Mutating a minibinder against a head decoration protein

The target was the head decoration protein from Chloroflexota, or possibly one domain of it.

Target sequence: MMQQEANGVKWMYGQVAVAAADDTDSDGAALDMQDYDGAFFVVPIEDSVATGVATLTAKQCDTSGGIYAALSGAVATATSATNDDLNTKLLIVDVYRPQERYLKANVKSVTANIAFGTLYQFAYKGRKSPVAQIAAEVAQLTCVASPAEA

Starting binder sequence: SFRDYSIEEFAFNVVAAHDIGKEAGLSHDDQIELVRIVMGDFVEKGIKFEPLRSEEDRREFIRRIREALAEYAKEDPELARRLRERIDRLQ

This is the structural model for those sequences.
Amino acid sequence: MMQQEANGVKWMYGQVAVAAADDTDSDGAALDMQDYDGAFFVVPIEDSVATGVATLTAKQCDTSGGIYAALSGAVATATSATNDDLNTKLLIVDVYRPQERYLKANVKSVTANIAFGTLYQFAYKGRKSPVAQIAAEVAQLTCVASPAEA
Amino acid sequence: SFRDYSIEEFAFNVVAAHDIGKEAGLSHDDQIELVRIVMGDFVEKGIKFEPLRSEEDRREFIRRIREALAEYAKEDPELARRLRERIDRLQ
């Protein structure tokens, strides 16, 4: 995956869109956190079926190709109440100062079909504060600092 | 400056720029280059779009993309021209 830097942010695609399914469990690309202070992961929900649960999580490892461990609290989840109610909404997870060198996002669906758009991932320098008000276009934003492994 | 964006403001603008590049038929690598060029320009100038909810908002966003590419042509005219040709085909 090609990495790009601009103004203290490293850009990286994590994963192409994932077709609708009720049992998605898919890891994105490893994100190297060397020389960066935090990272955030963004995934749009492209289609939701009532009762479907869409989850974005972050996990870490000390090697790029190792077995990644989930990070406690680094989870953004949305449950569809009616068909299409989550369409175009974002799940966002921010991890400030992870304890291991590599981060990876995971997208998961259960119960009913969820289609995910492209997973975006960014490493940044400095600190981003949580927003005071979540915009209507964001299904959930979760921010954690130096989380323990789950 | 990136510091002036909330996480969700930055995310909306990145997703919008990427989707425009995808709609324009850019290769994956050129979609990444477009996002880098556009968001670099926006961050430098303090430009932030709200989620694009109308055709007018989308046309203004595309206009700003063209401006970013015109400025970037001073750095790499071949890449800027390649990206601009596809962007100019959008409705």
């Amino acid at each position: 995956m090609m990495q790009q830097e601009a103004n203290g942010v490293k850009w990286m695609y994590g994963q192409v869109a994932v077709a609708a399914a009720d049992d998605t469990d898919s890891d994105g690309a490893a994100l190297d956190m060397q020389d960066y202070d935090g990272a955030f992961f963004v995934v749009p929900i492209e289609d939701s079926v009532a009762t479907g649960v869409a989850t974005l999580t972050a996990k870490q490892c000390d090697t790029s190709g190792g077995i990644y461990a989930a990070l406690s609290g680094a989870v953004a989840t949305a449950t569809s109440a009616t068909n299409d109610d989550l369409n175009t909404k974002l799940l966002i997870v921010d991890v400030y100062r992870p304890q291991e060198r590599y981060l990876k996002a995971n997208v998961k669906s259960v119960t009913a079909n969820i289609a995910f758009g492209t997973l975006y991932q960014f490493a940044y320098k400095g600190r981003k504060s949580p927003v005071a008000q979540i915009a209507a276009e964001v299904a959930q934003l979760t921010c954690v600092a130096s989380p323990a492994e789950a | 400056s990136f510091r002036d964006y909330s996480i969700e403001e930055f995310a909306f603008n990145v997703v919008a720029a990427h989707d425009i590049g995808k709609e324009a038929g850019l290769s994956h690598d050129d979609q990444i280059e477009l996002v880098r060029i556009v968001m670099g320009d926006f961050v430098e100038k303090g430009i932030k779009f709200e989620p694009l909810r109308s055709e007018e908002d989308r046309r203004e966003f595309i206009r700003r993309i063209r401006e970013a590419l015109a400025e970037y042509a001073k750095e790499d005219p071949e890449l800027a021209r390649r990206l601009r040709e596809r962007i100019d085909r959008l409705q």

Every structure and binding effect described here was computed, and none was measured.

1. The first candidate carried F12→W in the binder's first helix, where F12 had rested against target L90, A135, E137 and V138. Predicted binding was essentially unchanged, and the starting design remained the baseline. Tryptophan kept L90 and E137 but not the other two, suggesting that the site tolerated a larger ring without rewarding it.

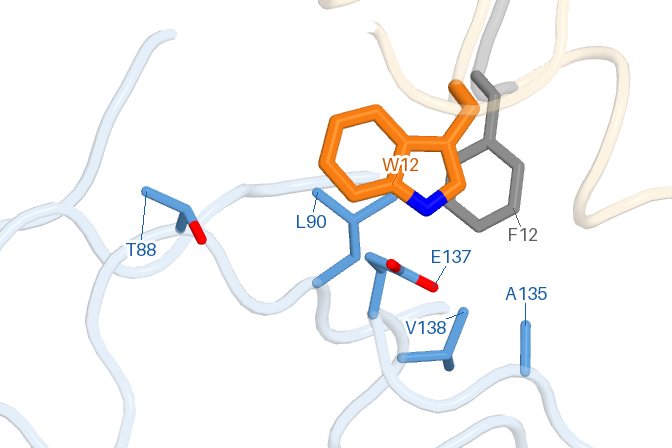
Binder F12→W near target L90, A135, E137 and V138, with the old side chain gray, the new one orange and target residues blue. Here and below, any dashes link polar atoms that lie close in one sampled model; only those that persist from model to model count as bonds in the text.

2. F12→Y + R36→W revisited that ring and replaced a second-helix arginine with no steady target contact. The pair was predicted to boost binding and became the baseline. Y12 retained only target V138, while W36 lay against target Q4 and W11. Covering the target's tryptophan may have helped, but neither mutation was tested alone.

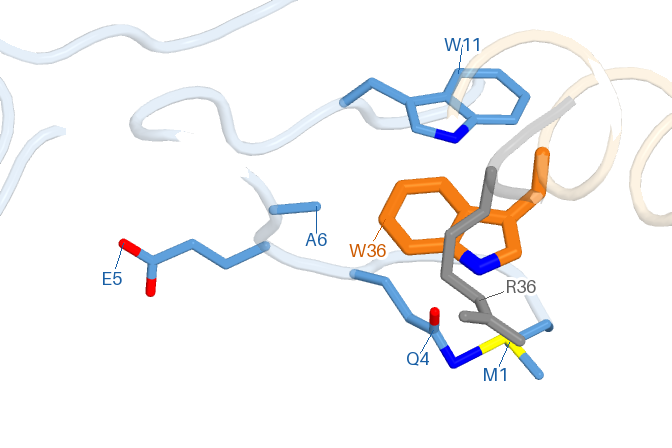
Binder R36→W with target Q4, E5 and W11.

3. F2→V + F10→V shrank two binder aromatics. F2, in the opening loop, had touched target V9, F40, Y124 and K128, hydrogen-bonding to K128 through its backbone; F10, in the first helix, had met target F40 and F122. The candidate was predicted to diminish binding and was dropped. V10 kept its partners, but V2 held none steadily, making the lost loop anchor a plausible cause.

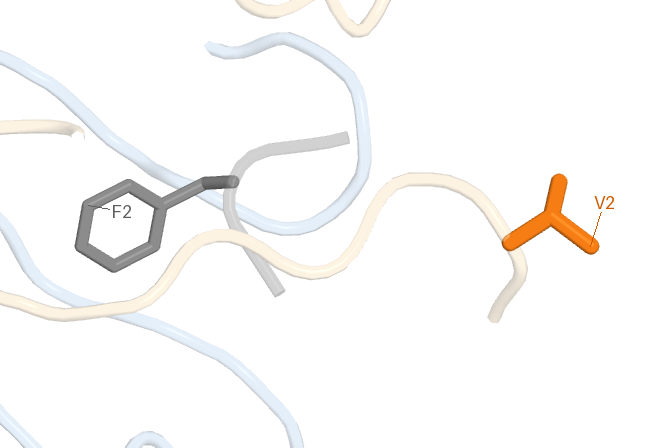
Binder F2→V, with the old binder laid onto the new pose and no target residue close enough to draw.

4. In F2→Y + E33→R + P51→V, the same loop ring changed along with E33, which had hydrogen-bonded to the backbone of target M1, and P51, which had leaned on target E137. Together they were predicted to destabilize the complex greatly, so the baseline stood. The pose shifted: Y2 bonded to the backbone of target K125, R33 let go of M1, and V51 only grazed target I134. Binder Y2 and Y5 both lacked the earlier backbone bonds to target K128, so a displaced loop may have contributed.

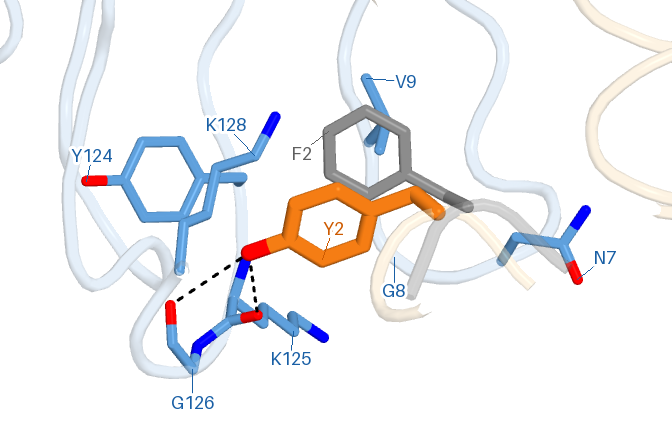
Binder F2→Y with target V9, Y124, K125 and K128.

5. Next came R3→D + D19→N + G40→A. Binder R3 had only brushed target K128, while D19 and G40, in the first and second helices, had no steady partners. This combination was predicted to boost binding greatly and was adopted. The new residues hardly touched the target, although binder Y12 gained target I134 and binder V15 gained target P44. Aspartate may suit the nearby lysine's charge, and alanine favors helices more than glycine does, but the contacts did not explain so large a gain.

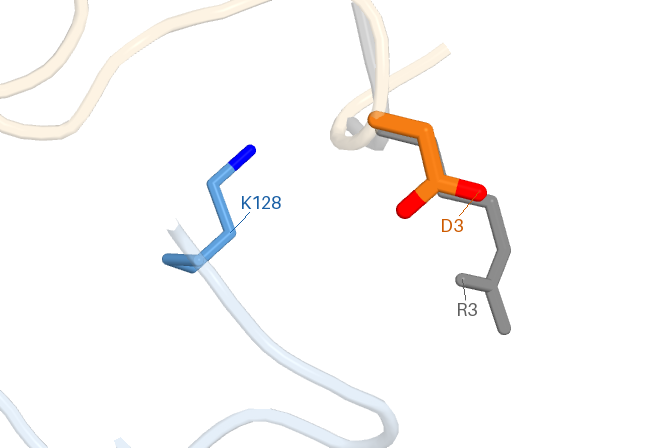
Binder R3→D beside target K128.

6. Y5→L altered a binder loop residue whose backbone had hydrogen-bonded to target K128. Leucine was predicted to diminish binding sharply and was discarded. The bond disappeared, and nearby binder S6 and E8 lost target V131 and V138, respectively. Since leucine offers the same backbone groups, the tyrosine side chain probably helped hold the loop in position.

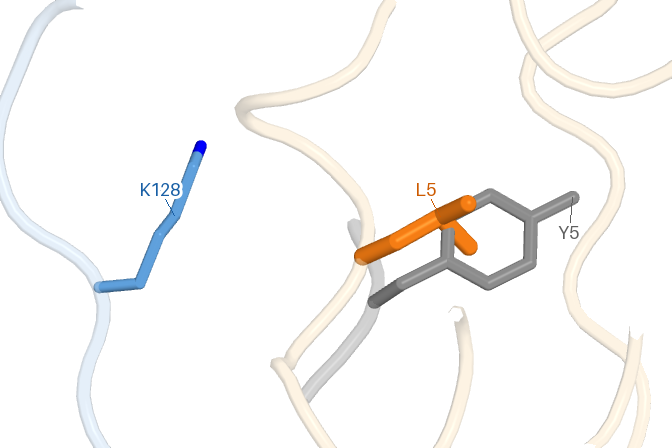
Binder Y5→L beside target K128.

7. With H18→Q, the candidate replaced a first-helix histidine that had touched and hydrogen-bonded to target T118 and Y120. The swap was predicted to stabilize the complex, giving a new baseline. Glutamine kept both bonds and still lay against Y120. Its flexible amide may have met these hydroxyl-bearing residues more comfortably than a rigid ring, though no added contact accounted for the gain.

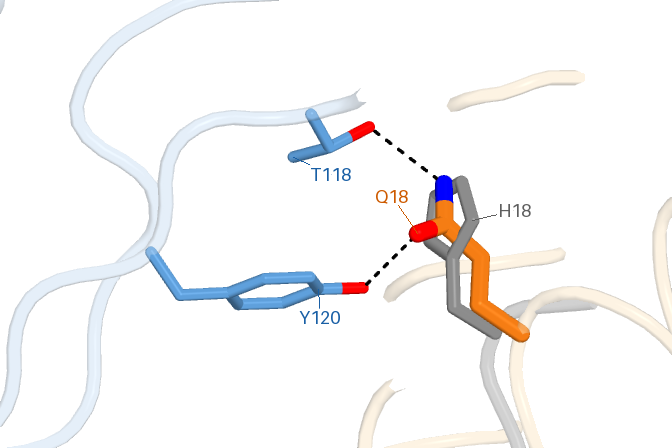
Binder H18→Q with target T118 and Y120.

8. E8→N shortened and neutralized a first-helix residue that had lain along target A132, V138 and L141. The mutation was predicted to diminish binding and was not kept. Asparagine made only glancing contacts, including with target I92, I134 and V138. Glutamate's longer carbon stem probably fitted this largely nonpolar patch better, although charge could also have mattered.

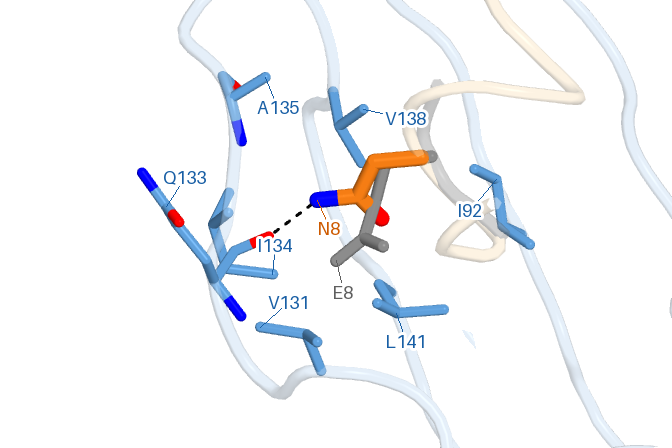
Binder E8→N with target I92, I134, V138 and L141.

9. W36→T removed a binder ring that by now sat against target M2, W11 and M12. The predicted stability of the complex hardly moved, and the baseline kept W36. Threonine touched only target Q4. The ring's contacts thus seemed dispensable here, a caution against crediting tryptophan for the second candidate's gain.

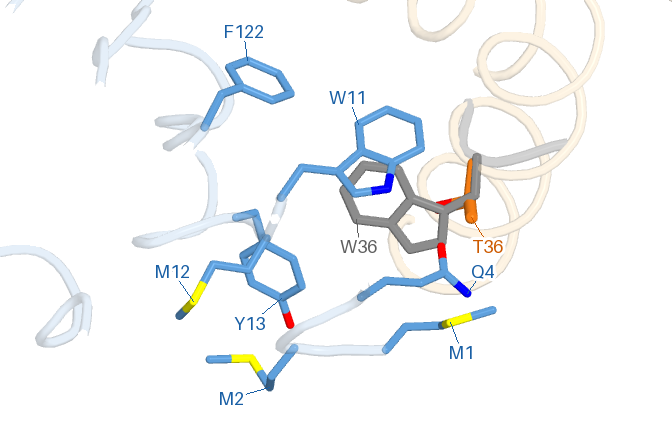
Binder W36→T with target M2, Q4, W11 and M12.

10. Y72→M lay in the binder's third helix, where tyrosine had no steady target contact. It was predicted to leave binding about the same and was not carried forward. Methionine also found no partner, consistent with a position outside the interface. Binder R53 lost its salt bridge to target E137 without an evident net cost.

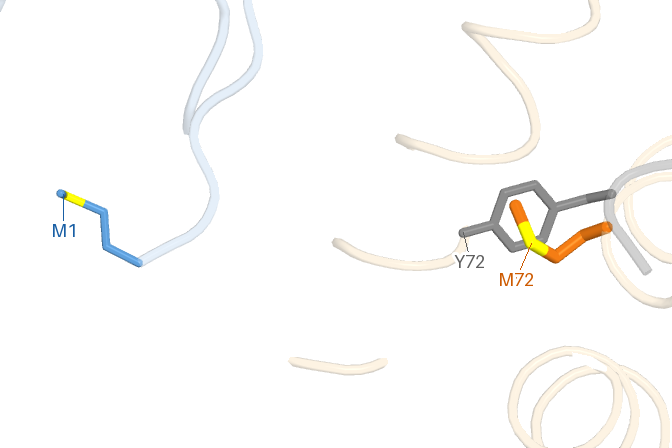
Binder Y72→M with target M1.

11. E8→V + K22→H changed two charged first-helix residues: E8, on the target's A132, V138 and L141 patch, and K22, which had formed a salt bridge with target E46. A large destabilization of the complex was predicted, and the baseline was retained. The binder could not be placed reliably, so new contacts were unknown. Valine is short and less helix-friendly, and histidine is mostly uncharged; either could have hurt.

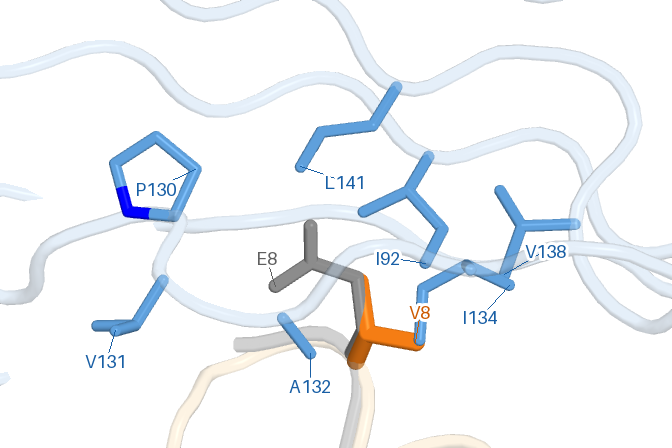
Binder E8→V laid onto the earlier design's pose, with target A132, V138 and L141.

12. V15→I + Q18→N + M39→I made conservative swaps across the first two helices. Binder V15 had touched target P44 and L90, Q18 had bonded to target T118 and Y120, and M39 had met target W11. The set was predicted to diminish binding severely and was rejected. I39 kept W11, but I15 lost P44 and N18 lost its hydrogen bonds. The shorter amide may have fallen out of reach, though its effect was not isolated.

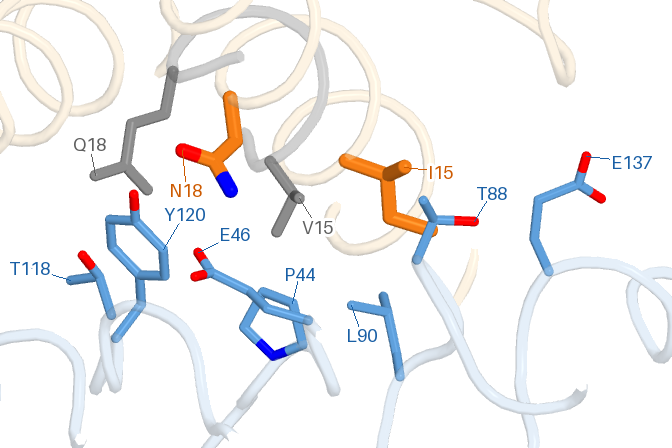
Binder V15→I + Q18→N with target P44, L90, T118 and Y120.

13. In F10→M + D29→S, binder F10 had been nestled against target W11, F40 and F122, while second-helix D29 had just skimmed target Y13. These mutations were predicted to destabilize the complex substantially, leaving the baseline in place. M10 kept F40 and F122 but lost W11, and S29 had no steady partner. A flexible chain may fill this aromatic cluster less well than a flat ring.

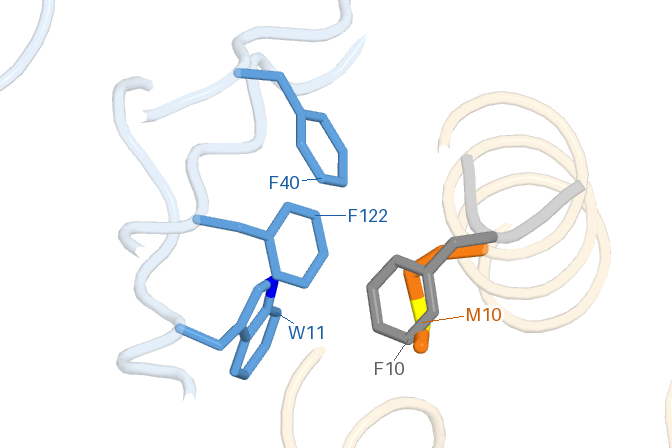
Binder F10→M with target W11, F40 and F122.

14. I7→T + Q18→F + W36→T replaced first-helix I7, which had touched target F40, D94, K128 and S129, along with the hydrogen-bonding Q18 and the ring beside target W11. Binding was predicted to diminish greatly, and the candidate was set aside. T7 bonded to target D94 and K128, but binder F2 and Y5 lost their backbone bonds to K128, and F18 touched target Y120 without bonding. Because W36→T alone had been neutral, positions 7 and 18 were the likelier causes.

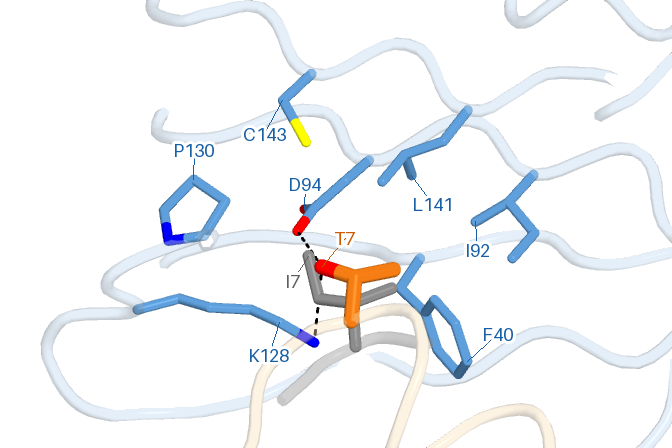
Binder I7→T with target F40, D94 and K128.

15. Q18→L changed only the binder glutamine that had bonded to target T118 and Y120. It was predicted to destabilize the complex severely, so glutamine stayed. No trustworthy bound arrangement emerged. Leucine is similar in size but its side chain cannot hydrogen-bond, suggesting that this position needed a polar tip with enough reach, as histidine and glutamine had provided.

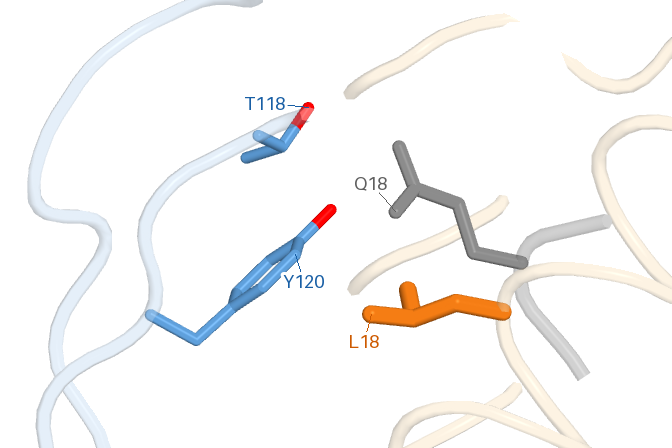
Binder Q18→L with target T118 and Y120.

16. F10→M + I37→V paired the binder ring in the target's aromatic cluster with a second-helix residue lacking steady target contact. The candidate was predicted to diminish binding and was passed over. V37 found no partner, and M10 this time kept target W11, F40 and F122, while binder F2 lost target Y124 and binder E8 lost target V138. Both methionine candidates pointed toward phenylalanine fitting better, but each carried another mutation.

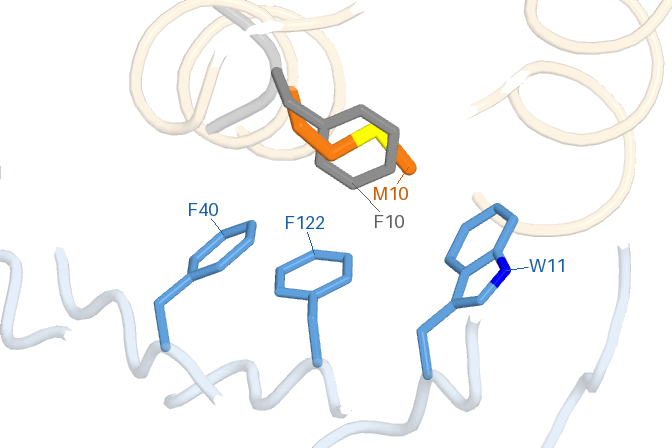
Binder F10→M with target W11, F40 and F122.

17. I7→F + A40→G enlarged the binder residue beside target F40, D94, K128 and S129, and restored glycine where alanine had grazed target W11. The pair was predicted to destabilize the complex and was not adopted. F7 lost S129 but reached target Y124 and C143, while binder G40 brushed target N7. The wider reach evidently did not pay overall; a crowded ring or a looser second helix might explain why.

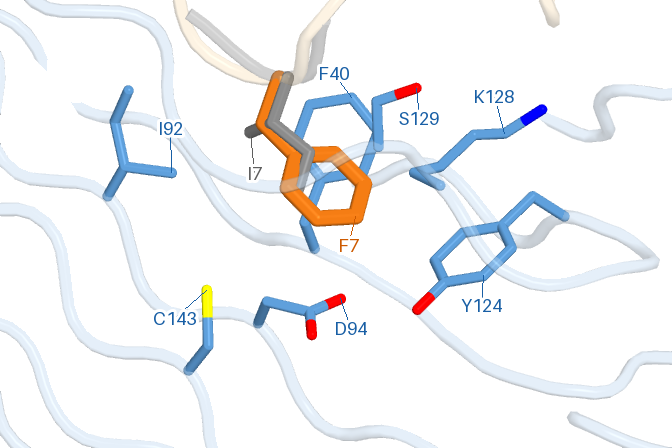
Binder I7→F with target F40, D94, Y124, K128 and C143.

The best design was the seventh candidate, carrying R3→D + F12→Y + H18→Q + D19→N + R36→W + G40→A. It was predicted to bind far better than the start, with a confidently modelled interface.

Final binder sequence: SFDDYSIEEFAYNVVAAQNIGKEAGLSHDDQIELVWIVMADFVEKGIKFEPLRSEEDRREFIRRIREALAEYAKEDPELARRLRERIDRLQ

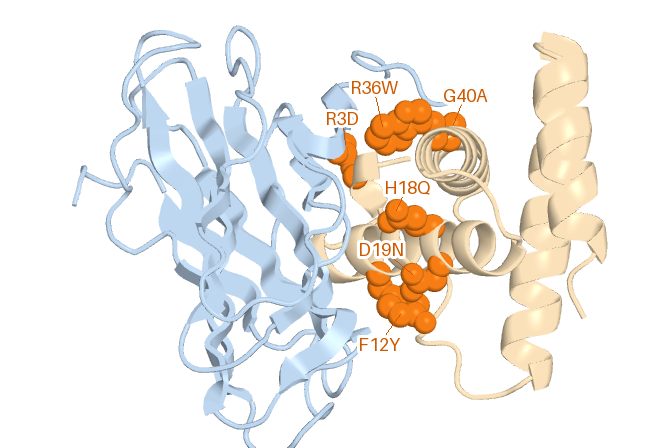
The final complex, with the target pale blue, the binder pale orange and side chains that differ from the start as orange spheres.

On this target, the predictions favored a binder loop held against target K128 by backbone hydrogen bonds, with aromatic F2 and Y5 supporting it. Along the first helix they favored nonpolar contact with the target's strands: binder I7 against F40, binder F10 against W11, F40 and F122, and binder V15 against P44 and L90, although the evidence for these came from combined mutations. Binder position 8 preferred the long glutamate beside target V138 and L141.

The clearest polar preference was binder Q18, bonding to target T118 and Y120, with the nearby salt bridge from binder K22 to target E46 also worth preserving. Binder D3, N19 and A40 were favored as a group, while positions 12, 36 and 72 tolerated the single swaps tried. The predictions argued against removing the loop's rings, shortening residue 8, or making residue 18 short or nonpolar.